Side-chain replacements in a minibinder against a YopX domain protein

The surface covered by this 66-residue minibinder, on a YopX protein domain-containing protein from Bacteroidota, ran from a tyrosine-bearing helix across a patch of aliphatic side chains to loops carrying a tryptophan and several acidic residues. Nothing was tested at the bench, so all structures and effects on binding are a model's predictions.

Target sequence: MHPRIKNILENYTYPIIKSITYPNGDMLVLEGQWIKEKYHLRILCQSTLDSYFSYNEEDYVSNLYPKIMVKNAQYKIYGGECSWEGDGFIYIINKEKGKLLWFLFLDNSEYFKEAYFEDTNHIIARSELNLQLRIPINAPEKLTITK

Starting binder: RKRRRYGKFRFVIAVPDPKHSVRLFVSYLEEAIAQGASEEELEEIVENFKEKFKKMLKKLEEEEKQ

Backbone model:
Amino acid sequence: MHPRIKNILENYTYPIIKSITYPNGDMLVLEGQWIKEKYHLRILCQSTLDSYFSYNEEDYVSNLYPKIMVKNAQYKIYGGECSWEGDGFIYIINKEKGKLLWFLFLDNSEYFKEAYFEDTNHIIARSELNLQLRIPINAPEKLTITK
Amino acid sequence: RKRRRYGKFRFVIAVPDPKHSVRLFVSYLEEAIAQGASEEELEEIVENFKEKFKKMLKKLEEEEKQ
Repeated sequence: MHPRIKNILENYTYPIIKSITYPNGDMLVLEGQWIKEKYHLRILCQSTLDSYFSYNEEDYVSNLYPKIMVKNAQYKIYGGECSWEGDGFIYIINKEKGKLLWFLFLDNSEYFKEAYFEDTNHIIARSELNLQLRIPINAPEKLTITK
Repeated sequence: RKRRRYGKFRFVIAVPDPKHSVRLFVSYLEEAIAQGASEEELEEIVENFKEKFKKMLKKLEEEEKQ
């Protein structure tokens, strides 16, 4: 597990950038915006946590207040409020090994507090702005917006 | 719960590629405009980007020399 991922999970801080991060510190940078009350989201490019902190100060982060939104036999799905109003996040832990699968952060989404398993491989999560995501558990980059 | 506060627009550079950094900046600028950012707030975002962009270009030049 990358040291910066360990720091995120231990100290509840996250870079202020729409992204998906993985246990090895790889990052998919996302681009998203509200257009006529519909959210549009796409992958912009690849980066890393190390790259983020080479260009930004260590404390240029959002503080996270995670809670378990839902769990089953295999996974715990976390979301919750952040120190900055409007930030939202979701991350998922494999329970057997206690390992992060991925971390999703979206500013300007409001926080996620509701989720459920659509099936064994997909979760549905909803934010306070009624942004609803369908996320393949093993391929979060293929997430879709369903509302 | 309240919507995003207008006086706290945040911008970052985290992409080691000038083209993608500009695209990301434009996305943040569009979002700030949509949220009603003032001229002064927009000027601060632009100046912040210019400073961070210069730092990125310097770092890329240093990496080429090594």

At the start, the binder's long N-terminal loop lay along the target, its backbone hydrogen bonded to target Ser47, Ser51, Asn56 and Tyr60. Its first helix covered the aliphatic patch, and its second rested on target Tyr55. Each new design was made from, and compared with, the best one so far, called the working design.

1. Replacing arginine 4 with lysine, leucine 24 with isoleucine, lysine 52 with leucine and leucine 60 with alanine had a negative predicted effect. Binder Leu24 had sat against target Ile17, Val29 and Leu44, and binder Lys52 had made a hydrogen bond to target Asn56 that a leucine side chain cannot offer. Either change may have mattered, but the model could not place this design reliably.

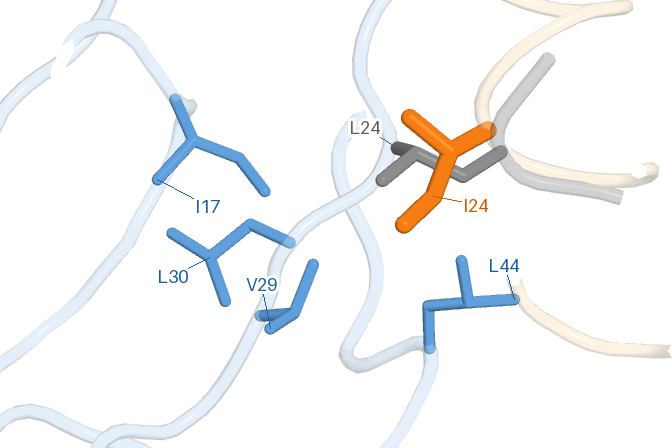
Leucine 24 to isoleucine, with the old side chain gray, the new one orange, and target Ile17, Val29, Leu30 and Leu44 blue. The close-ups each come from a single predicted structure, whose polar contacts are dashed; only those that persist from model to model count as bonds in the text.

2. With lysine 8 to methionine, arginine 10 to tyrosine, isoleucine 13 to serine and lysine 59 to tryptophan, the design was less likely to bind, by the model. Binder Arg10 had paired with target Asp87, while binder Ile13 and Lys59 had both leaned on target Tyr55. No dependable pose emerged, so the cost could not be assigned to one replacement.

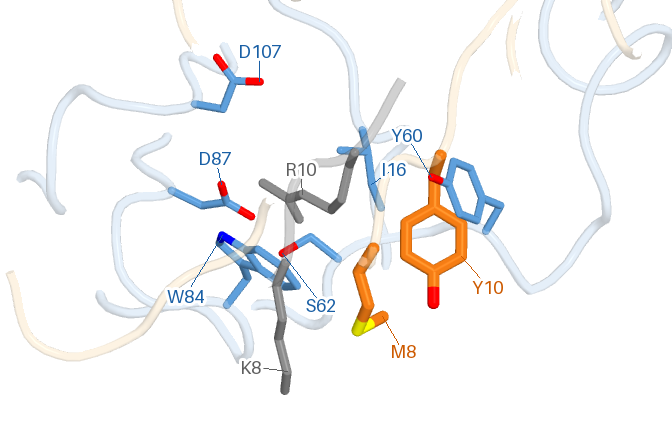
Arginine 10 to tyrosine and lysine 8 to methionine, overlaid on the earlier pose near target Ile16, Trp84 and Asp87.

3. Arginine 10 to isoleucine with leucine 24 to aspartate was computed to be strongly unfavorable. Again the binder's placement was uncertain. Keeping the old pose would have pressed a carboxylate against target Ile17, Val29 and Leu44, probably at a high desolvation cost, while also giving up the salt bridge to target Asp87.

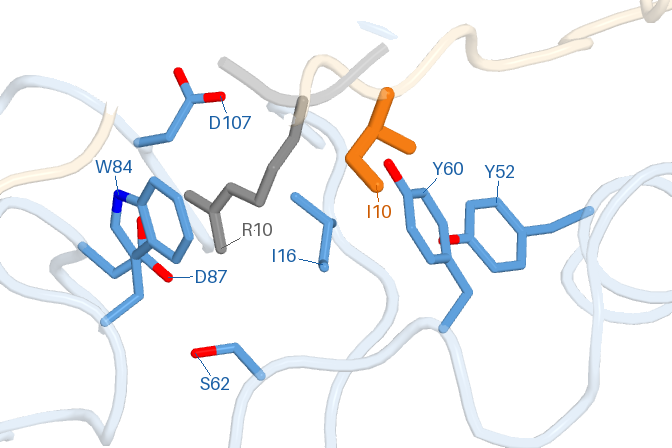
Arginine 10 to isoleucine, overlaid on the earlier pose near target Ile16, Trp84 and Asp87.

4. Alanine 14 to glycine and proline 16 to glutamate left the prediction about the same. Binder Gly14 kept the backbone hydrogen bond to target Ser47 but lost alanine's contacts with target Ser51 and Tyr52. Binder Glu16 settled against target Ser47, and binder Val15 reached target Val29, perhaps offsetting the losses.

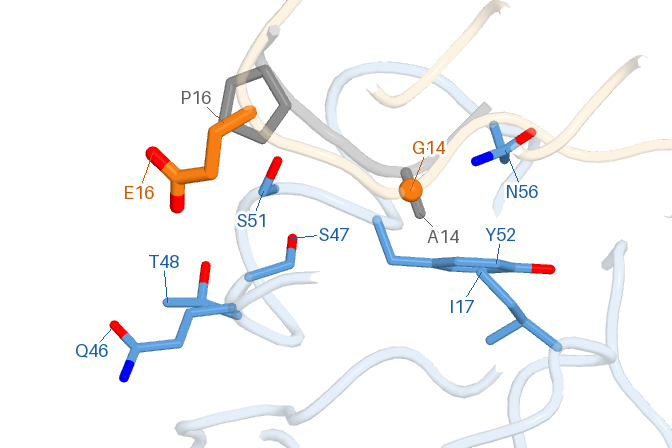
Alanine 14 to glycine and proline 16 to glutamate, with target Ser47, Ser51 and Tyr52.

5. Alanine 14 to glutamine and proline 16 to tyrosine were computed to be neutral. The backbone of binder Gln14 bonded to target Asn56, and binder Tyr16 lay against target Ser47. Binder Arg10 lost its contacts with target Ile16, Trp84 and Asp87 at no evident net cost, suggesting that the loop had more than one workable arrangement.

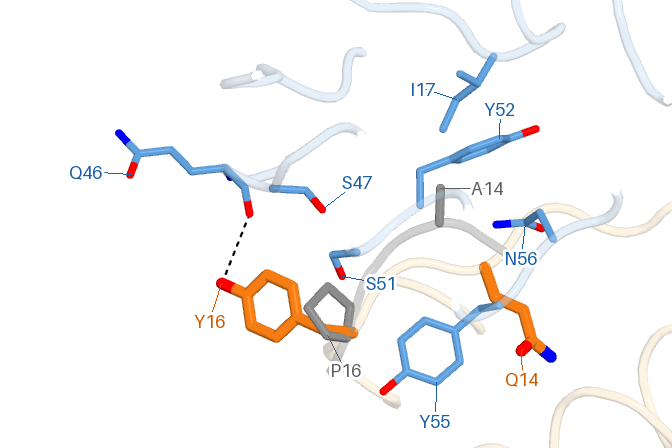
Alanine 14 to glutamine and proline 16 to tyrosine, with target Ser47, Tyr52 and Asn56.

6. Glutamate 30 to arginine and glutamate 31 to aspartate had essentially no predicted effect. Binder Arg30 gained packing and a hydrogen bond with target Gln33. The shorter Asp31 of the binder kept the salt bridge to target Lys18 but no longer reached target Asn108, so gain and loss may have cancelled.

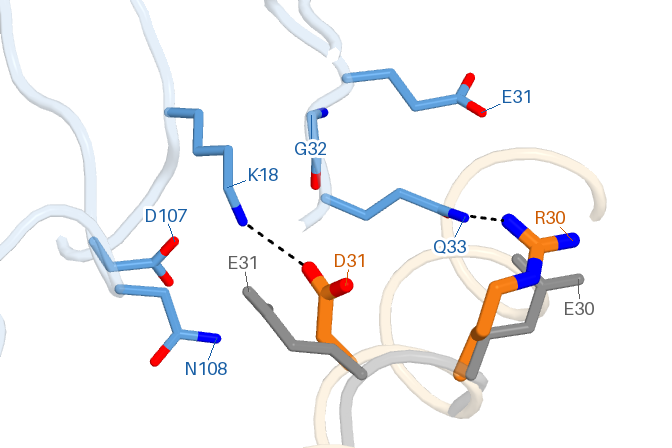
Glutamate 30 to arginine and glutamate 31 to aspartate, with target Lys18, Gln33 and Asn108.

7. With arginine 1 to lysine, arginine 5 to glutamate, valine 15 to isoleucine and glutamate 30 to lysine, the modelled interface improved greatly. Binder Val15 had touched target Cys45, whereas Ile15 lay on target Tyr55 and bonded through its backbone to target Asn56, formerly the role of binder Ile13. Likewise, binder Pro16 took over the bonds to target Ser47 and Ser51, and binder Ala14 replaced Val12 against target Ile17. In effect, this stretch had slid by two residues. The larger isoleucine may have favored that register, and the other three new residues made no lasting target contact, but no replacement was tested alone. This became the working design.

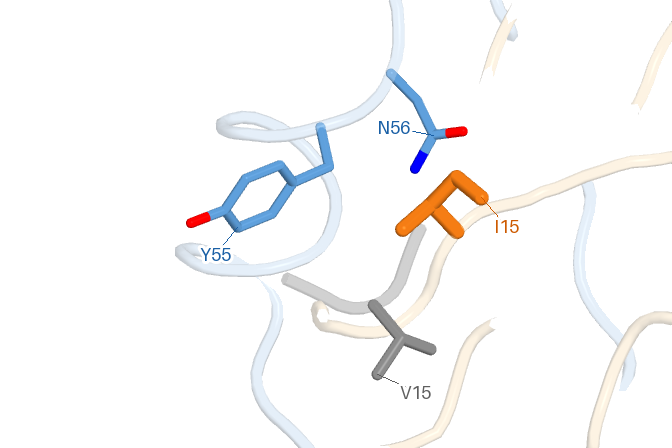
Valine 15 to isoleucine beside target Tyr55 and Asn56, with the old binder overlaid on the new pose.

8. The predicted effect of lysine 1 to methionine was positive. The lysine had found no stable partner, whereas binder Met1 nestled among target Trp34, Tyr39, Leu129 and Leu131. A flexible, uncharged side chain plausibly suited that hydrophobic cluster better. Binder Arg4 also gained a salt bridge to target Glu110, and the replacement was carried forward.

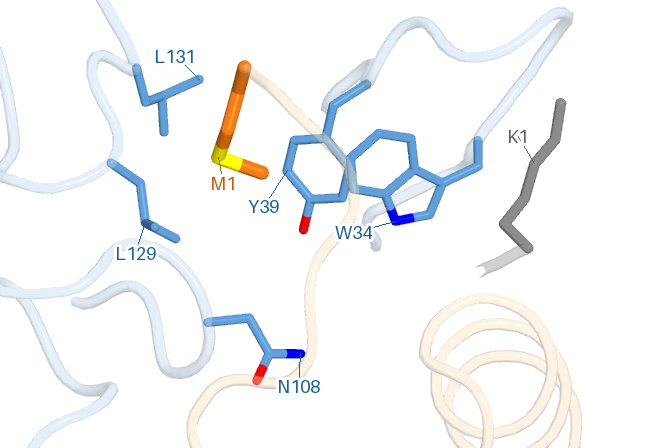
Lysine 1 to methionine among target Trp34, Tyr39, Leu129 and Leu131, with the old binder overlaid on the new pose.

9. After tyrosine 6 to leucine, aspartate 17 to leucine, leucine 24 to tyrosine and methionine 56 to leucine, the modelled interface deteriorated sharply. Binder position 17 lost its hydrogen bond to target Ser47. Binder Tyr24 touched more of the target than leucine had, including Lys18, but the pose moved and binder Met1 lost most of its cluster. The ring may have been too bulky for the aliphatic patch, although its effect was not isolated.

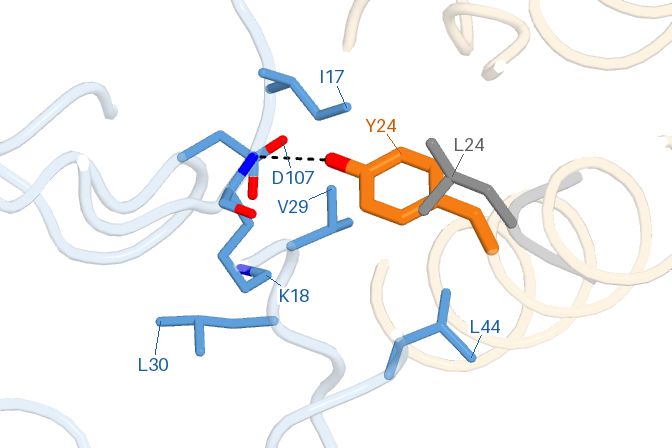
Leucine 24 to tyrosine, with target Ile17, Lys18, Val29 and Leu44.

10. Alanine 34 to asparagine made the design much less likely to bind, by the model. Binder Ala34 had rested on target Trp34, while the asparagine held no steady contact. The binder shifted, and its Met1 left target Tyr39, Leu129 and Leu131. A methyl group probably fitted against the indole where a larger, polar amide could not.

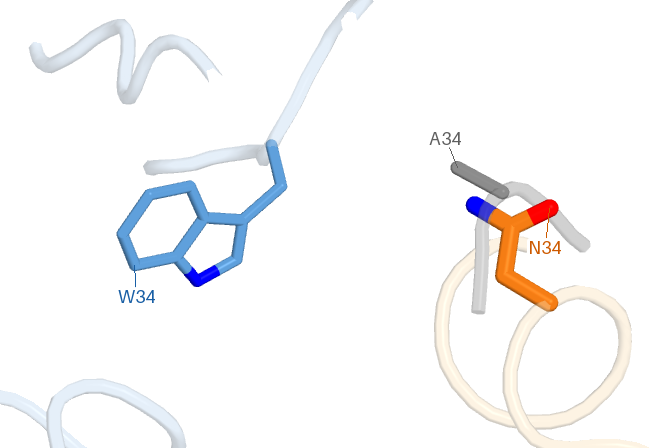
Alanine 34 to asparagine, beside target Trp34.

11. Lysine 59 to glutamine had a strongly negative predicted effect. Binder Lys59 had lain along target Ser54 and Tyr55; glutamine kept only Tyr55, adding a hydrogen bond to it. The pose changed, with binder Phe11 and Val12 regaining contacts from the starting design and binder Met1 and Arg4 losing some of theirs. Lysine's long side chain may therefore have helped hold the newer register.

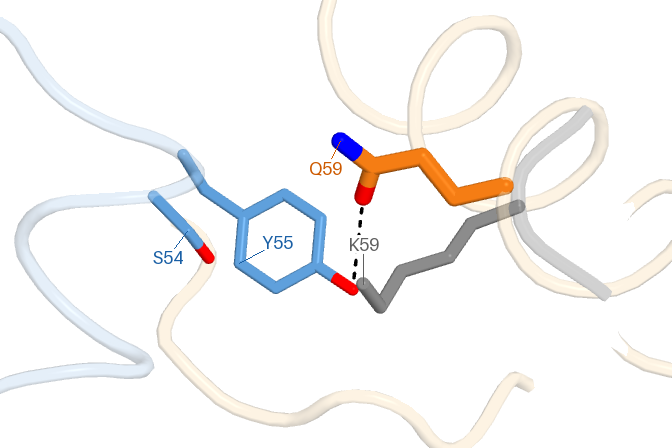
Lysine 59 to glutamine beside target Ser54 and Tyr55, with the old binder overlaid on the new pose.

12. Together, arginine 10 to tyrosine, isoleucine 13 to glutamine, arginine 23 to valine and glutamate 31 to lysine were computed to be highly unfavorable. Binder Glu31 had paired with target Lys18 and hydrogen bonded to target Tyr39 and Asn108. Lysine traded all of that for a salt bridge to target Asp107, and the binder moved. The charge reversal was a likely contributor, though it came with three other replacements.

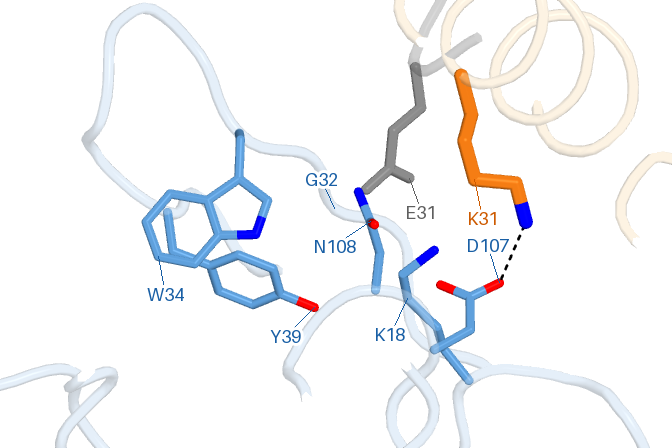
Glutamate 31 to lysine, with target Lys18, Tyr39, Asp107 and Asn108.

13. On its own, arginine 10 to tyrosine left the design about as likely to bind, by the model. Tyrosine stayed on target Trp84, exchanged the salt bridge with target Asp87 for a hydrogen bond, and added a backbone bond to target Asn108. This tolerance pointed to the other replacements as the trouble in design 12. Binder Met1 lost much of its packing here too, so that loss alone seemed insufficient to explain the earlier setbacks.

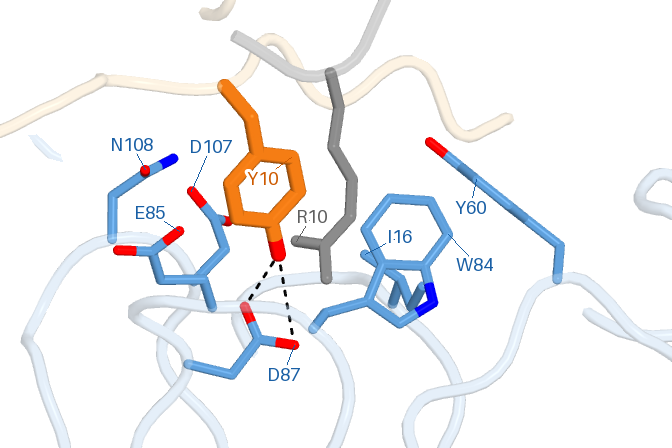
Arginine 10 to tyrosine, with target Trp84, Asp87 and Asn108.

14. With tyrosine 6 to tryptophan and serine 27 to threonine, the modelled interface deteriorated. Binder Tyr6 had only grazed the target, and tryptophan found no lasting partner. Binder Thr27 touched target Glu31 without serine's hydrogen bond, and the binder's own Glu31 lost its bond to target Asn108. These polar losses may have contributed, but the two replacements were not separated.

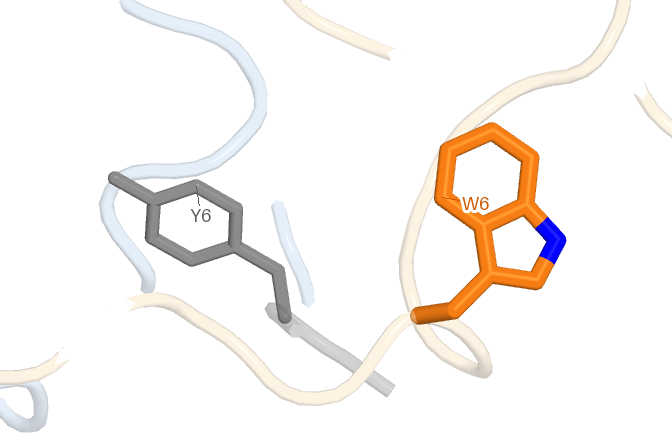
Tyrosine 6 to tryptophan, with the old binder overlaid on the new pose and no target residue near enough to draw.

15. Tyrosine 6 to phenylalanine was neutral in the model. The new ring made no persistent contact, so the hydroxyl appeared dispensable. Binder Phe9 and Arg10 picked up target Asn108, while binder Arg4 lost its salt bridge to target Glu110.

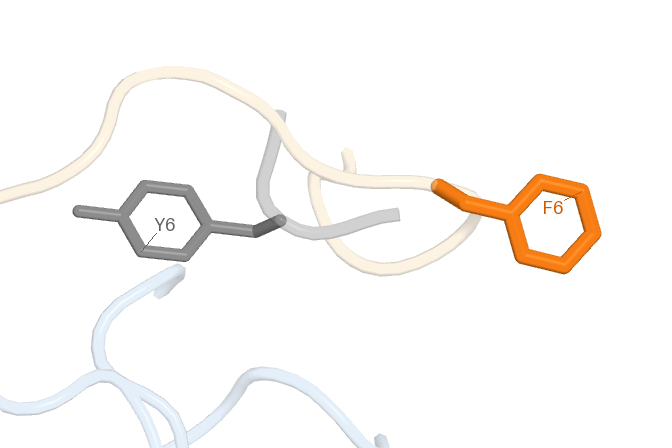
Tyrosine 6 to phenylalanine, with the old binder overlaid on the new pose and no target residue within drawing range.

16. Valine 12 to arginine with arginine 23 to lysine was computed to be favorable. Binder Val12 had contacted target Tyr60; Arg12 instead lay on target Ile16 and Trp84 and paired with target Asp87, the site binder Arg10 had held. Arginine suits such a site, offering a long chain for packing and a charge for the carboxylate. Binder Phe9 and Arg10 engaged target Asn108, and binder Ile13 bonded to target Tyr60, as though the two-residue slide had spread along the loop. Binder Lys23 simply kept the contact with target Leu44, making Arg12 the likelier, though unproven, cause. Both replacements entered the working design.

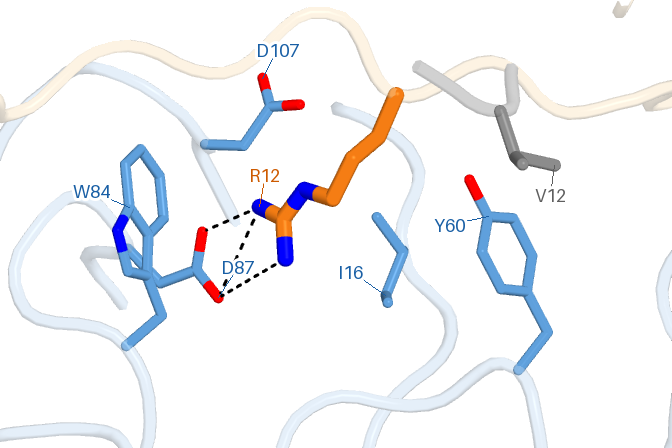
Valine 12 to arginine, with target Ile16, Tyr60, Trp84 and Asp87.

17. Methionine 1 to leucine and arginine 3 to serine had no appreciable predicted effect. By now binder Met1 only brushed target Glu37, and leucine made no stable contact. Binder Ser3 just skimmed target Glu110 and Leu129, where arginine had held nothing. The tip of the chain seemed to matter little in this pose.

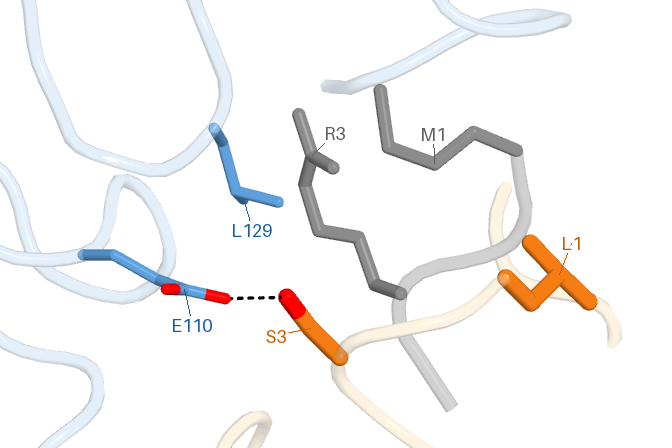
Methionine 1 to leucine and arginine 3 to serine near target Glu110 and Leu129, with the old binder overlaid on the new pose.

18. Arginine 12 to tyrosine and proline 18 to phenylalanine made binding far less likely, by the model. The first removed the charge paired with target Asp87, and the second removed a rigid residue that had rested on target Tyr55. Either could have unsettled the loop, but there was no trustworthy pose to inspect.

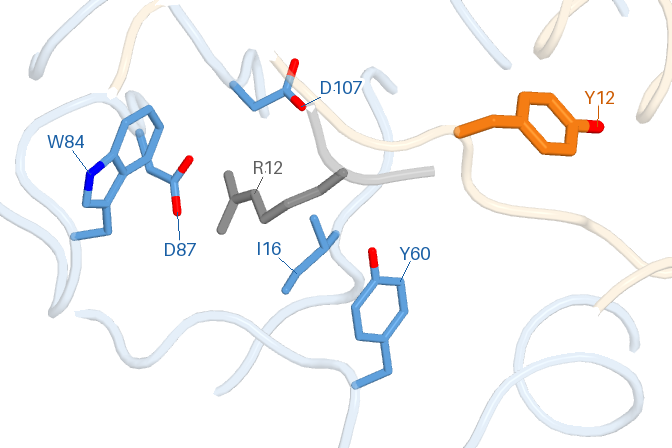
Arginine 12 to tyrosine, overlaid on the earlier pose near target Ile16, Trp84 and Asp87.

19. For phenylalanine 9 to arginine with arginine 10 to glutamine, the predicted effect was negative. Binder position 9 left target Asn108 and took over target Ile16, Trp84 and Asp87, while binder Arg12 moved to target Tyr60. Binder Gln10 lacked the backbone bond to target Asn108. The arginine site was thus still filled, but apparently from a position less suited to the rest of the loop.

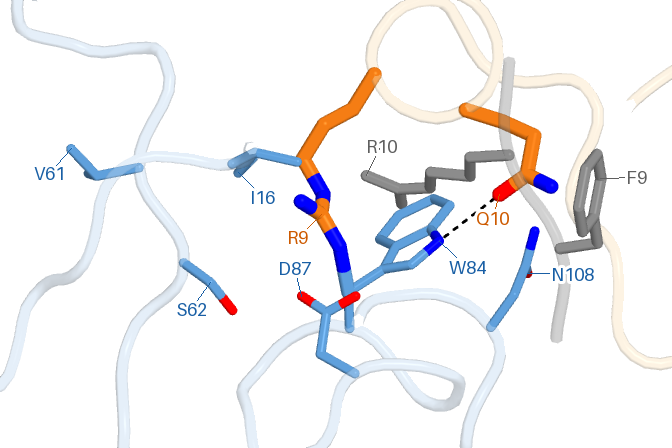
Phenylalanine 9 to arginine and arginine 10 to glutamine near target Ile16, Trp84, Asp87 and Asn108, with the old binder overlaid on the new pose.

Design 16, which also carried the replacements from designs 7 and 8, was the best overall. Its interface was modelled with confidence, and it was predicted to be much more likely to bind than the starting binder.

Final binder: MKRREYGKFRFRIAIPDPKHSVKLFVSYLKEAIAQGASEEELEEIVENFKEKFKKMLKKLEEEEKQ

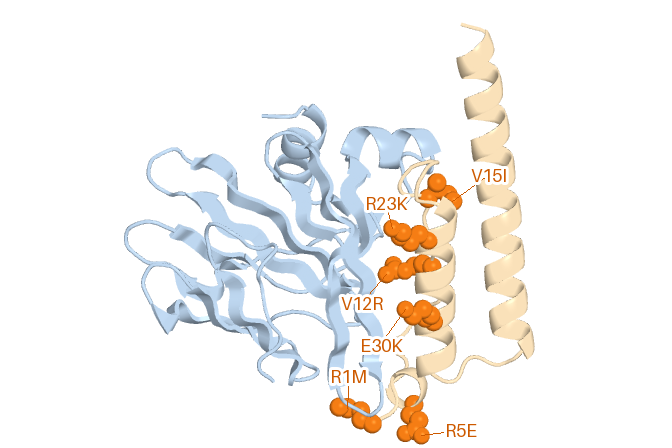
The final complex, with the target pale blue, the binder pale orange and side chains that differ from the start as orange spheres.

For this target, the predictions favored a binder loop whose backbone bonded to target Ser47, Ser51, Asn56, Tyr60 and Asn108. In the preferred register, binder Arg12 met target Trp84 and Asp87, while binder Ile15, Pro18, Met56 and the long Lys59 gathered around target Tyr55. On the binder's first helix, they favored leucine at 24 for the aliphatic patch, serine at 27 to hydrogen bond with target Glu31, an acid at 31 for target Lys18, and a small nonpolar residue at 34. Methionine at binder position 1 helped in one pose but seemed to matter little later. The clearest things to avoid in the binder, each tested alone, were asparagine at 34 and glutamine at 59. Combined replacements argued more tentatively against a charge or a large ring at 24, a positive charge at 31, a competing arginine at 9, and giving up Arg12 and Pro18 together.